Fitting a minibinder to a hydrophobic helix of the UPF0102 protein U91I_00850

An exposed helix rich in leucine, isoleucine and alanine offers a binder few side chains to hydrogen-bond with. The chemical problem is to cover a greasy, uneven surface while accommodating the polar groups around its rim. Such a helix, bordered by strands and a loop, formed the site on this target, the UPF0102 protein U91I_00850 from Pseudomonadota. All structures and binding outcomes described here were predicted by computation, and none was measured.

Target sequence: MTRKRRAAETRGRAAELIAALWLTLKGYRVLGQRLRTPFGEVDLAAWKQGVLVIVEVKARKTYDAGAYAVHPQAQQRIGRAAEVLAGRWRLNSAPIRFDLIVVGAGLLPKHERAAWMIEPRR

Starting binder sequence: MDIEEYVEYALKEFGVDPKAAAKFQKKLRKFLRALDNGELTDERVQRRKARSLISELRRLLDEA

The two are predicted to dock like this:
């Protein structure tokens, strides 16, 4: 693996660790990280007050509001993955929320709750 | 895997000095126990402590 590829993987892993800890310190229960499903990988899944939270993590040097939008096709993929995870944990009756966390733009991670919603089609 | 185990595993994988990692883990455990026990009732104190932990984690990862 090249030095550049290893550095990028390291930054991504660091951001996910920081995001997971930040969620925990805010009272979330992190259920898992880098969770594989038939519809792809989910960065983080967490639980708080009866809500299953699926989290996308972005590692960035600067925060740029709106610049981290998740494309509609990715939203649908993550939505399907979230349903698989809900079934895996027997949480099918719980509401699912999709959050975004941006790490590295400042001292603290930026946590956008309900960053998108699942659409019927795209 | 709970957050304490995940952080411990990750700090080893990042090559953080074992002594520094153990010191951080001790601080993290103390915070989590206080949170679970309801001892962190002052939101300003909780926020300050959480910020300190995140700042320290970022420093450890940068140094590794």
């Amino acid at each position: 693996m090249t030095r550049k590829r290893r550095a990028a993987e390291t930054r991504g892993r660091a951001a996910e660790l920081i995001a997971a800890l930040w969620l925990t310190l805010k009272g979330y229960r992190v259920l898992g990280q880098r969770l594989r499903t038939p519809f792809g990988e989910v960065d983080l899944a967490a639980w708080k007050q009866g809500v299953l939270v699926i989290v996308e993590v972005k590692a960035r040097k600067t925060y740029d509001a709106g610049a981290y939008a998740v494309h509609p096709q990715a939203q649908q993929r993550i939505g399907r993955a979230a349903e698989v995870l809900a079934g895996r944990w027997r949480l099918n009756s719980a509401p699912i929320r999709f959050d975004l966390i941006v790490v590295g733009a400042g001292l603290l991670p930026k946590h956008e709750r309900a960053a998108w919603m699942i659409e019927p089609r795209r | 895997m709970d957050i304490e185990e995940y952080v411990e595993y990750a700090l080893k994988e990042f090559g953080v000095d074992p002594k520094a990692a153990a010191k951080f883990q001790k601080k993290l455990r103390k915070f989590l126990r206080a949170l679970d026990n309801g001892e962190l009732t002052d939101e300003r104190v909780q926020r300050r402590k959480a910020r300190s932990l995140i700042s320290e984690l970022r420093r450890l990862l940068d140094e590794a």

The binder had 64 residues in three helices. Its first helix lay against target residues including Leu17 and Ala20, its second met Leu21 and Leu25, and its third ran along the target helix and reached the loop at Leu107 and Leu108. Each step applied changes to the running best, initially this starting design, and was judged against it.

The first step, Met1Phe, ranked better. Methionine at the binder's N-terminus had made no steady contact, whereas phenylalanine lay against the target strand at Val30, Leu31, Gly32 and Gln33. Glycine leaves the backbone exposed, and a flat ring probably suited that surface. Phe1 was carried forward.

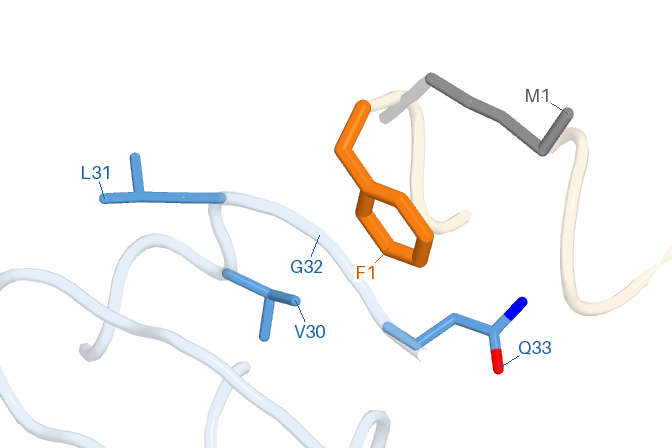
Met1Phe, with the old side chain in gray, the new one in orange and target residues Val30, Leu31, Gly32 and Gln33 in blue. Dashes in these pictures mark polar contacts in a single prediction; the text goes by what most predictions agree on, which may be fewer bonds.

Ile54Trp was predicted to bind far worse. From the binder's third helix, Ile54 had nestled among target Ile18, Leu21, Trp22, Leu25 and Leu108, at the center of the site. With tryptophan there, the binder could not be placed reliably, plausibly because the indole was too large for the space. Isoleucine stayed.

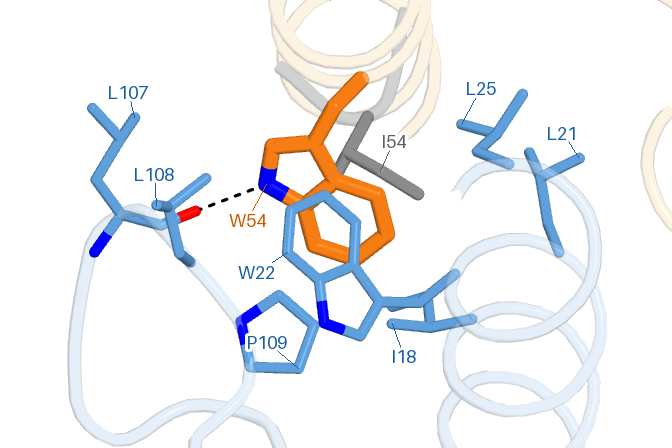
Ile54Trp among target Ile18, Leu21, Trp22, Leu25 and Leu108.

Phe1Tyr and Leu35Ile, made together, underperformed in silico. Tyr1 stayed on the target strand but lost Leu31. In the binder's second helix, Leu35 had only grazed target Thr24 and Gly27, and isoleucine made no lasting contact. Elsewhere, binder Tyr6 gained a hydrogen bond to target Gln33 but left Ala20, binder Phe14 left target Arg13, and binder Gln46 lost its hydrogen bond to the backbone of target Leu25. The added hydroxyl may have shifted the ring, though the two changes were not separated. Both were dropped.

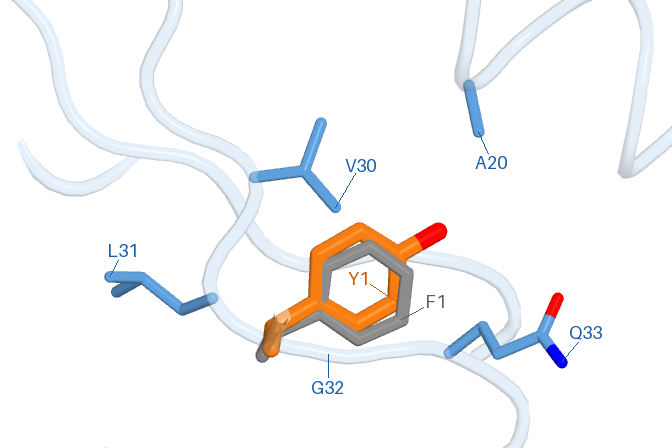
Phe1Tyr beside target Ala20 and the strand from Val30 to Gln33.

Phe14Val with Ile54Ala ranked far worse. Phe14, on the binder's first helix, had covered target Arg13 and Ala14, while binder Ile54 had filled the central hydrophobic patch. No dependable pose emerged with the smaller side chains. Lost nonpolar bulk was a likely cause, although its share at each position was unknown. The running best stood.

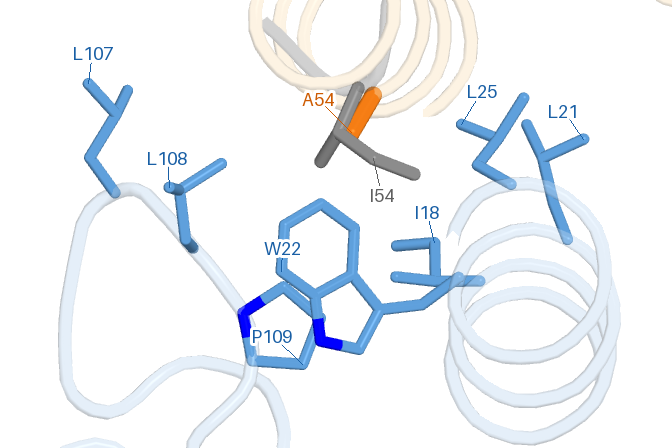
Ile54Ala with target Ile18, Leu21, Trp22, Leu25 and Leu108.

The pair Tyr6Phe and Phe24Trp was expected to reduce affinity. In the binder's first helix, Tyr6 had touched target Leu17, Ala20 and Gln33, and phenylalanine lost Ala20. In the second helix, Trp24 met target Leu21 just as Phe24 had. Binder Ser55 and Leu57 also parted from target Leu107 and Ile18, respectively, suggesting that one change or both had altered how the bundle sat. Neither was kept.

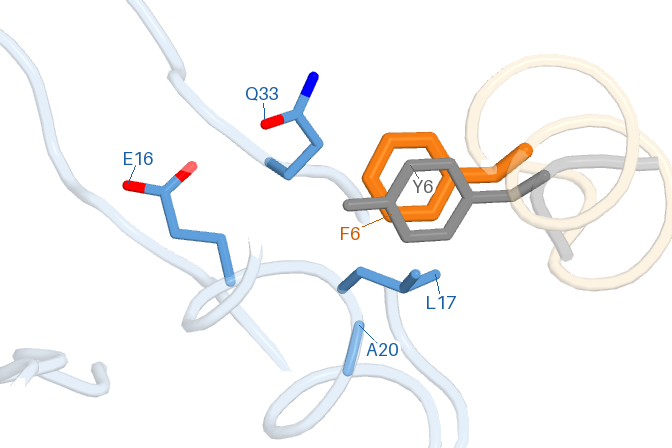
Tyr6Phe near target Glu16, Leu17, Ala20 and Gln33.

Combining Tyr6Leu with Arg51Met gave a design that ranked worse. Leu6 held target Leu17 and Gln33 but missed Ala20, while Met51 in the binder's third helix preserved arginine's contact with target Leu108. Binder Phe14, Phe24 and Ser55 came away from target Arg13, Leu21 and Leu107, respectively. The repeated loss of Ala20 hinted that tyrosine fitted this spot more fully, but Arg51Met could also have contributed. The pair was discarded.

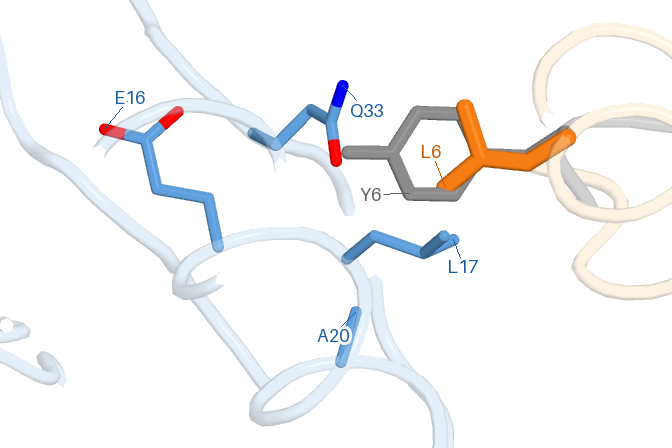
Tyr6Leu near target Glu16, Leu17, Ala20 and Gln33.

Phe24Asn underperformed by a wide margin in silico. The binder's phenylalanine had rested on target Leu21, and the variant had no trustworthy bound arrangement. A short polar amide is a poor partner for leucine, and removing the ring may also have loosened the binder's own core. Phe24 remained.

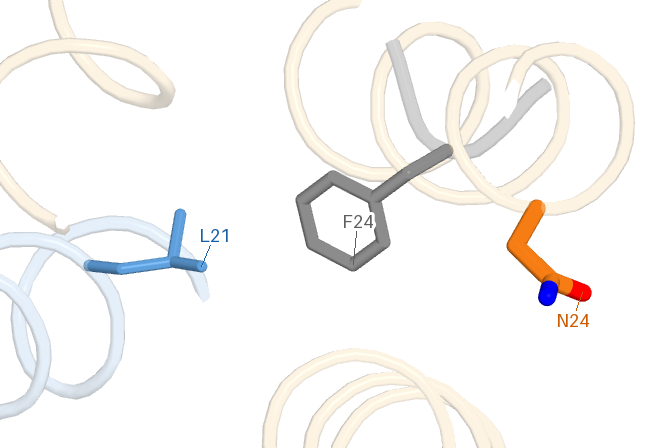
Phe24Asn, laid onto the earlier design's pose, beside target Leu21.

With Tyr6Trp, predicted binding was far worse. Tyrosine had fitted between the target's helix, at Leu17 and Ala20, and its strand, at Gln33. The variant's position on the target was uncertain, so its contacts could not be read, but the broader ring system may have been the wrong shape for that gap. Tyr6 was retained.

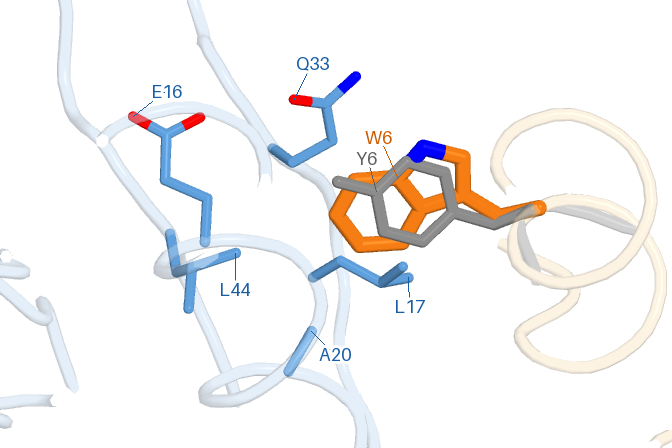
Tyr6Trp with target Glu16, Leu17, Ala20, Gln33 and Leu44.

The next step joined Glu13Asn to Leu53Tyr and ranked worse. Glu13, on the binder's first helix, had formed a salt bridge with target Arg13, and neutral asparagine found no steady partner. Leu53, on the third helix, had packed against target Leu25, which tyrosine merely brushed. Binder Phe24 also lost target Leu21, and binder Gln46 its hydrogen bond to the target backbone. Either the missing charge pair or the poorer packing could have explained the result, and neither change was adopted.

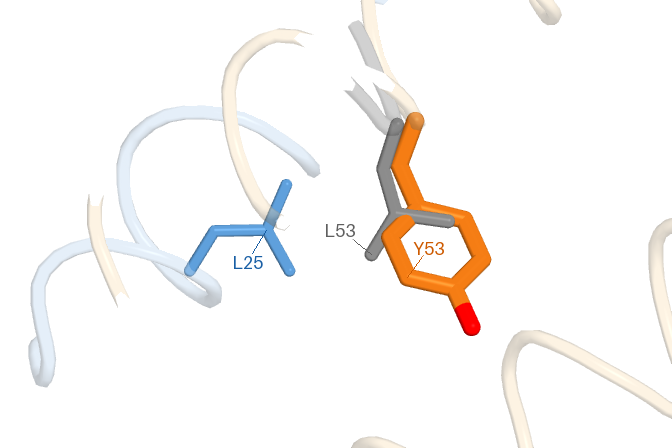
Leu53Tyr beside target Leu25.

Phe1His was expected to reduce affinity sharply. Phenylalanine had covered the target strand from Val30 to Gln33, but histidine yielded no convincing complex. Its ring is smaller and more polar, so this patch seemed to favor a hydrophobic ring in particular, a reading consistent with the earlier tyrosine variant. Phe1 stayed.

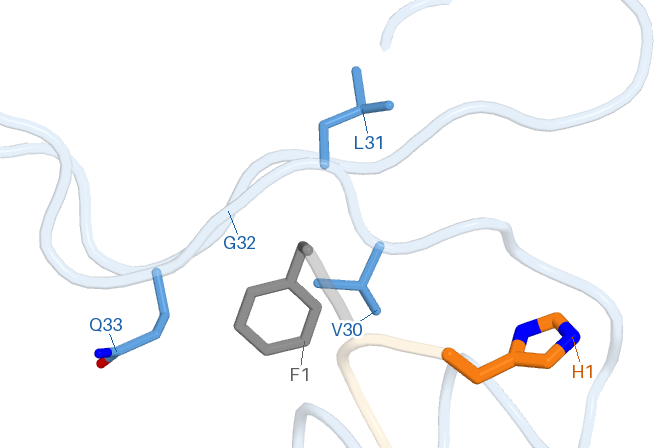
Phe1His, laid onto the earlier design's pose, against target Val30, Leu31, Gly32 and Gln33.

Glu13Ser plus Leu28His ranked far worse. The binder gave up the carboxylate that had paired with target Arg13, along with a second-helix leucine that had touched target Leu21, and no reliable pose remained. Burying a polar imidazole against leucine was probably costly, though its effect could not be separated from that of the lost charge. Both changes were set aside.

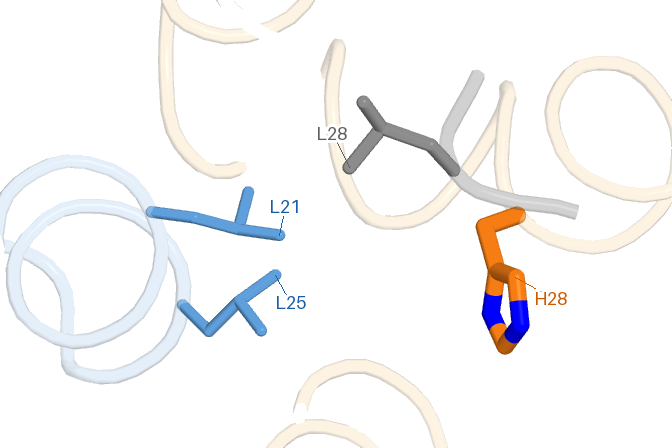
Leu28His, laid onto the earlier design's pose, near target Leu21 and Leu25.

Leu57Trp heavily underperformed in silico. Leu57, on the binder's third helix, had sat against target Leu17 and Ile18, and the tryptophan variant could not be positioned with confidence. As at position 54, one turn away, the helices probably lay too close to admit an indole. Leucine was kept.

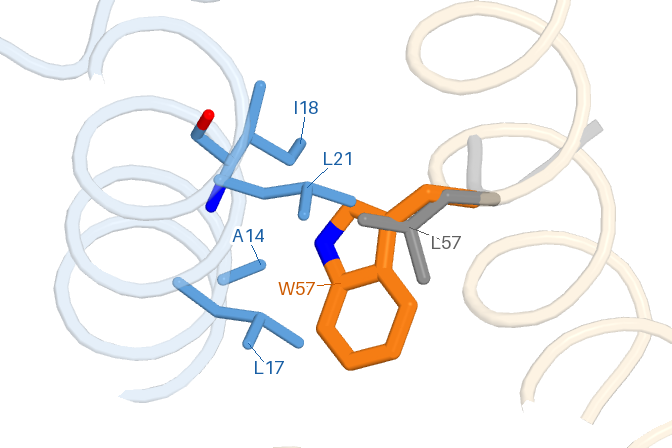
Leu57Trp, laid onto the earlier design's pose, among target Ala14, Leu17, Ile18 and Leu21.

Tyr6Pro and Leu28Phe together were predicted to bind far worse. Binder Tyr6 had bridged the target's helix and strand, and binder Leu28 had met target Leu21, but the variant had no well-defined placement. Proline lacks both tyrosine's reach and the backbone hydrogen that helps hold a helix together, while phenylalanine may have crowded its neighbors. Either could have been responsible, and the running best was unchanged.

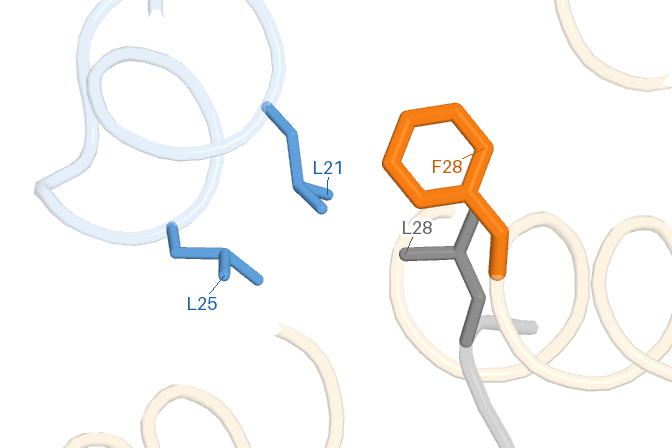
Leu28Phe near target Leu21 and Leu25.

Phe14Met and Arg58Ile together far outperformed the running best in silico. Met14 covered target Arg13 and Ala14 as phenylalanine had. On the binder's third helix, Arg58 had touched target Ile18 and Leu107 and hydrogen-bonded to the backbone of Gly104, Gly106 and Leu107, whereas isoleucine kept only Ile18. Binder Val7 and Arg51 gained contacts with target Leu17 and Trp22, respectively, while binder Ile54 and Ser55 lost theirs with target Leu108 and Leu107.

The contacts alone did not explain so large a gain. Exposed hydrogen bonds compete with water and may have been worth little, while isoleucine and a flexible methionine may have let the binder settle more closely on the target helix. Neither change was tried alone, and both were carried forward.

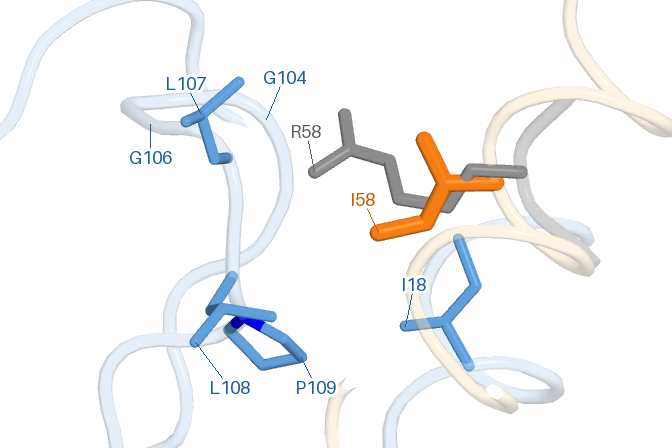
Arg58Ile with target Ile18 and loop residues including Gly104, Gly106 and Leu107.

Ile54Val ranked worse. In the new running best, binder Ile54 touched target Ile18, Leu21, Trp22, Leu25 and Pro109. Valine, shorter by one carbon, picked up Leu108 but lost Ile18 and Leu25. Taken with the tryptophan and alanine variants, this suggested a space closely matched to isoleucine, which was retained.

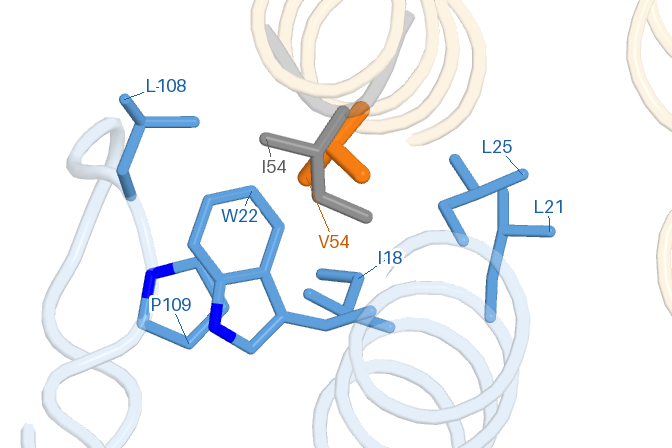
Ile54Val among target Ile18, Leu21, Trp22, Leu25, Leu108 and Pro109.

Leu57Met left predicted affinity about the same. The binder's methionine reached target Leu17, Ile18 and Leu21, as leucine did. A nonpolar chain of similar volume apparently served where tryptophan had not. With no clear gain, Leu57 stayed.

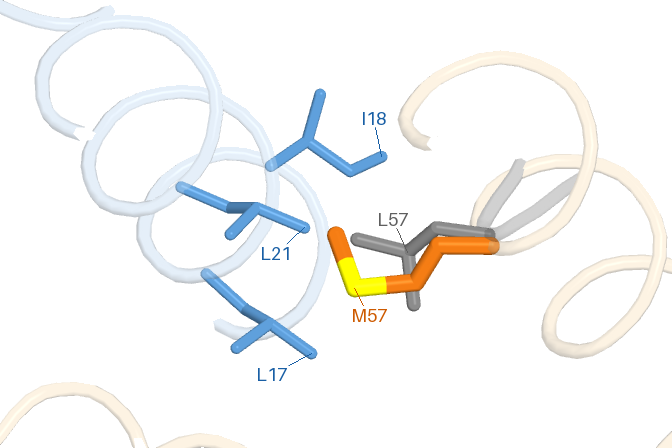
Leu57Met against target Leu17, Ile18 and Leu21.

The best design overall carried Met1Phe, Phe14Met and Arg58Ile. It ranked far better than the start, and its interface was predicted with confidence.

Final binder sequence: FDIEEYVEYALKEMGVDPKAAAKFQKKLRKFLRALDNGELTDERVQRRKARSLISELIRLLDEA

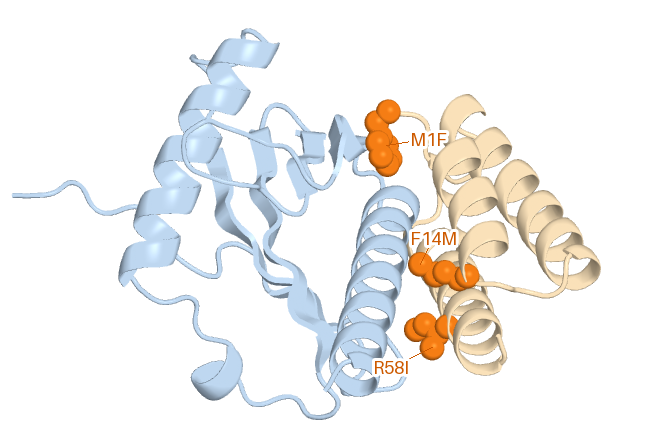
The whole final complex, with the target in pale blue, the binder in pale orange and the side chains changed by Met1Phe, Phe14Met and Arg58Ile as orange spheres.

The predictions favored a close-fitting layer of medium-sized nonpolar side chains over target Leu17, Ile18, Leu21, Trp22 and Leu25. At its center, binder position 54 did best with isoleucine, and position 57 accepted leucine or methionine. Binder Phe24, Leu28 and Leu53 surrounded that center, although the two leucines were varied only alongside other changes. Toward the target strand, the predictions favored a hydrophobic phenyl ring at binder position 1 and tyrosine at position 6. Methionine at 14 and isoleucine at 58 were favored as a pair, even at the cost of hydrogen bonds to the target loop, and paired changes gave tentative support to keeping binder Glu13 opposite target Arg13.

The predictions argued against tryptophan at binder positions 6, 54 and 57, against shortening Ile54, and against polar replacements for the rings at 1 and 24. Overall, they favored a binder that extended its hydrophobic cover onto the neighboring strand while matching side-chain size closely along the target helix.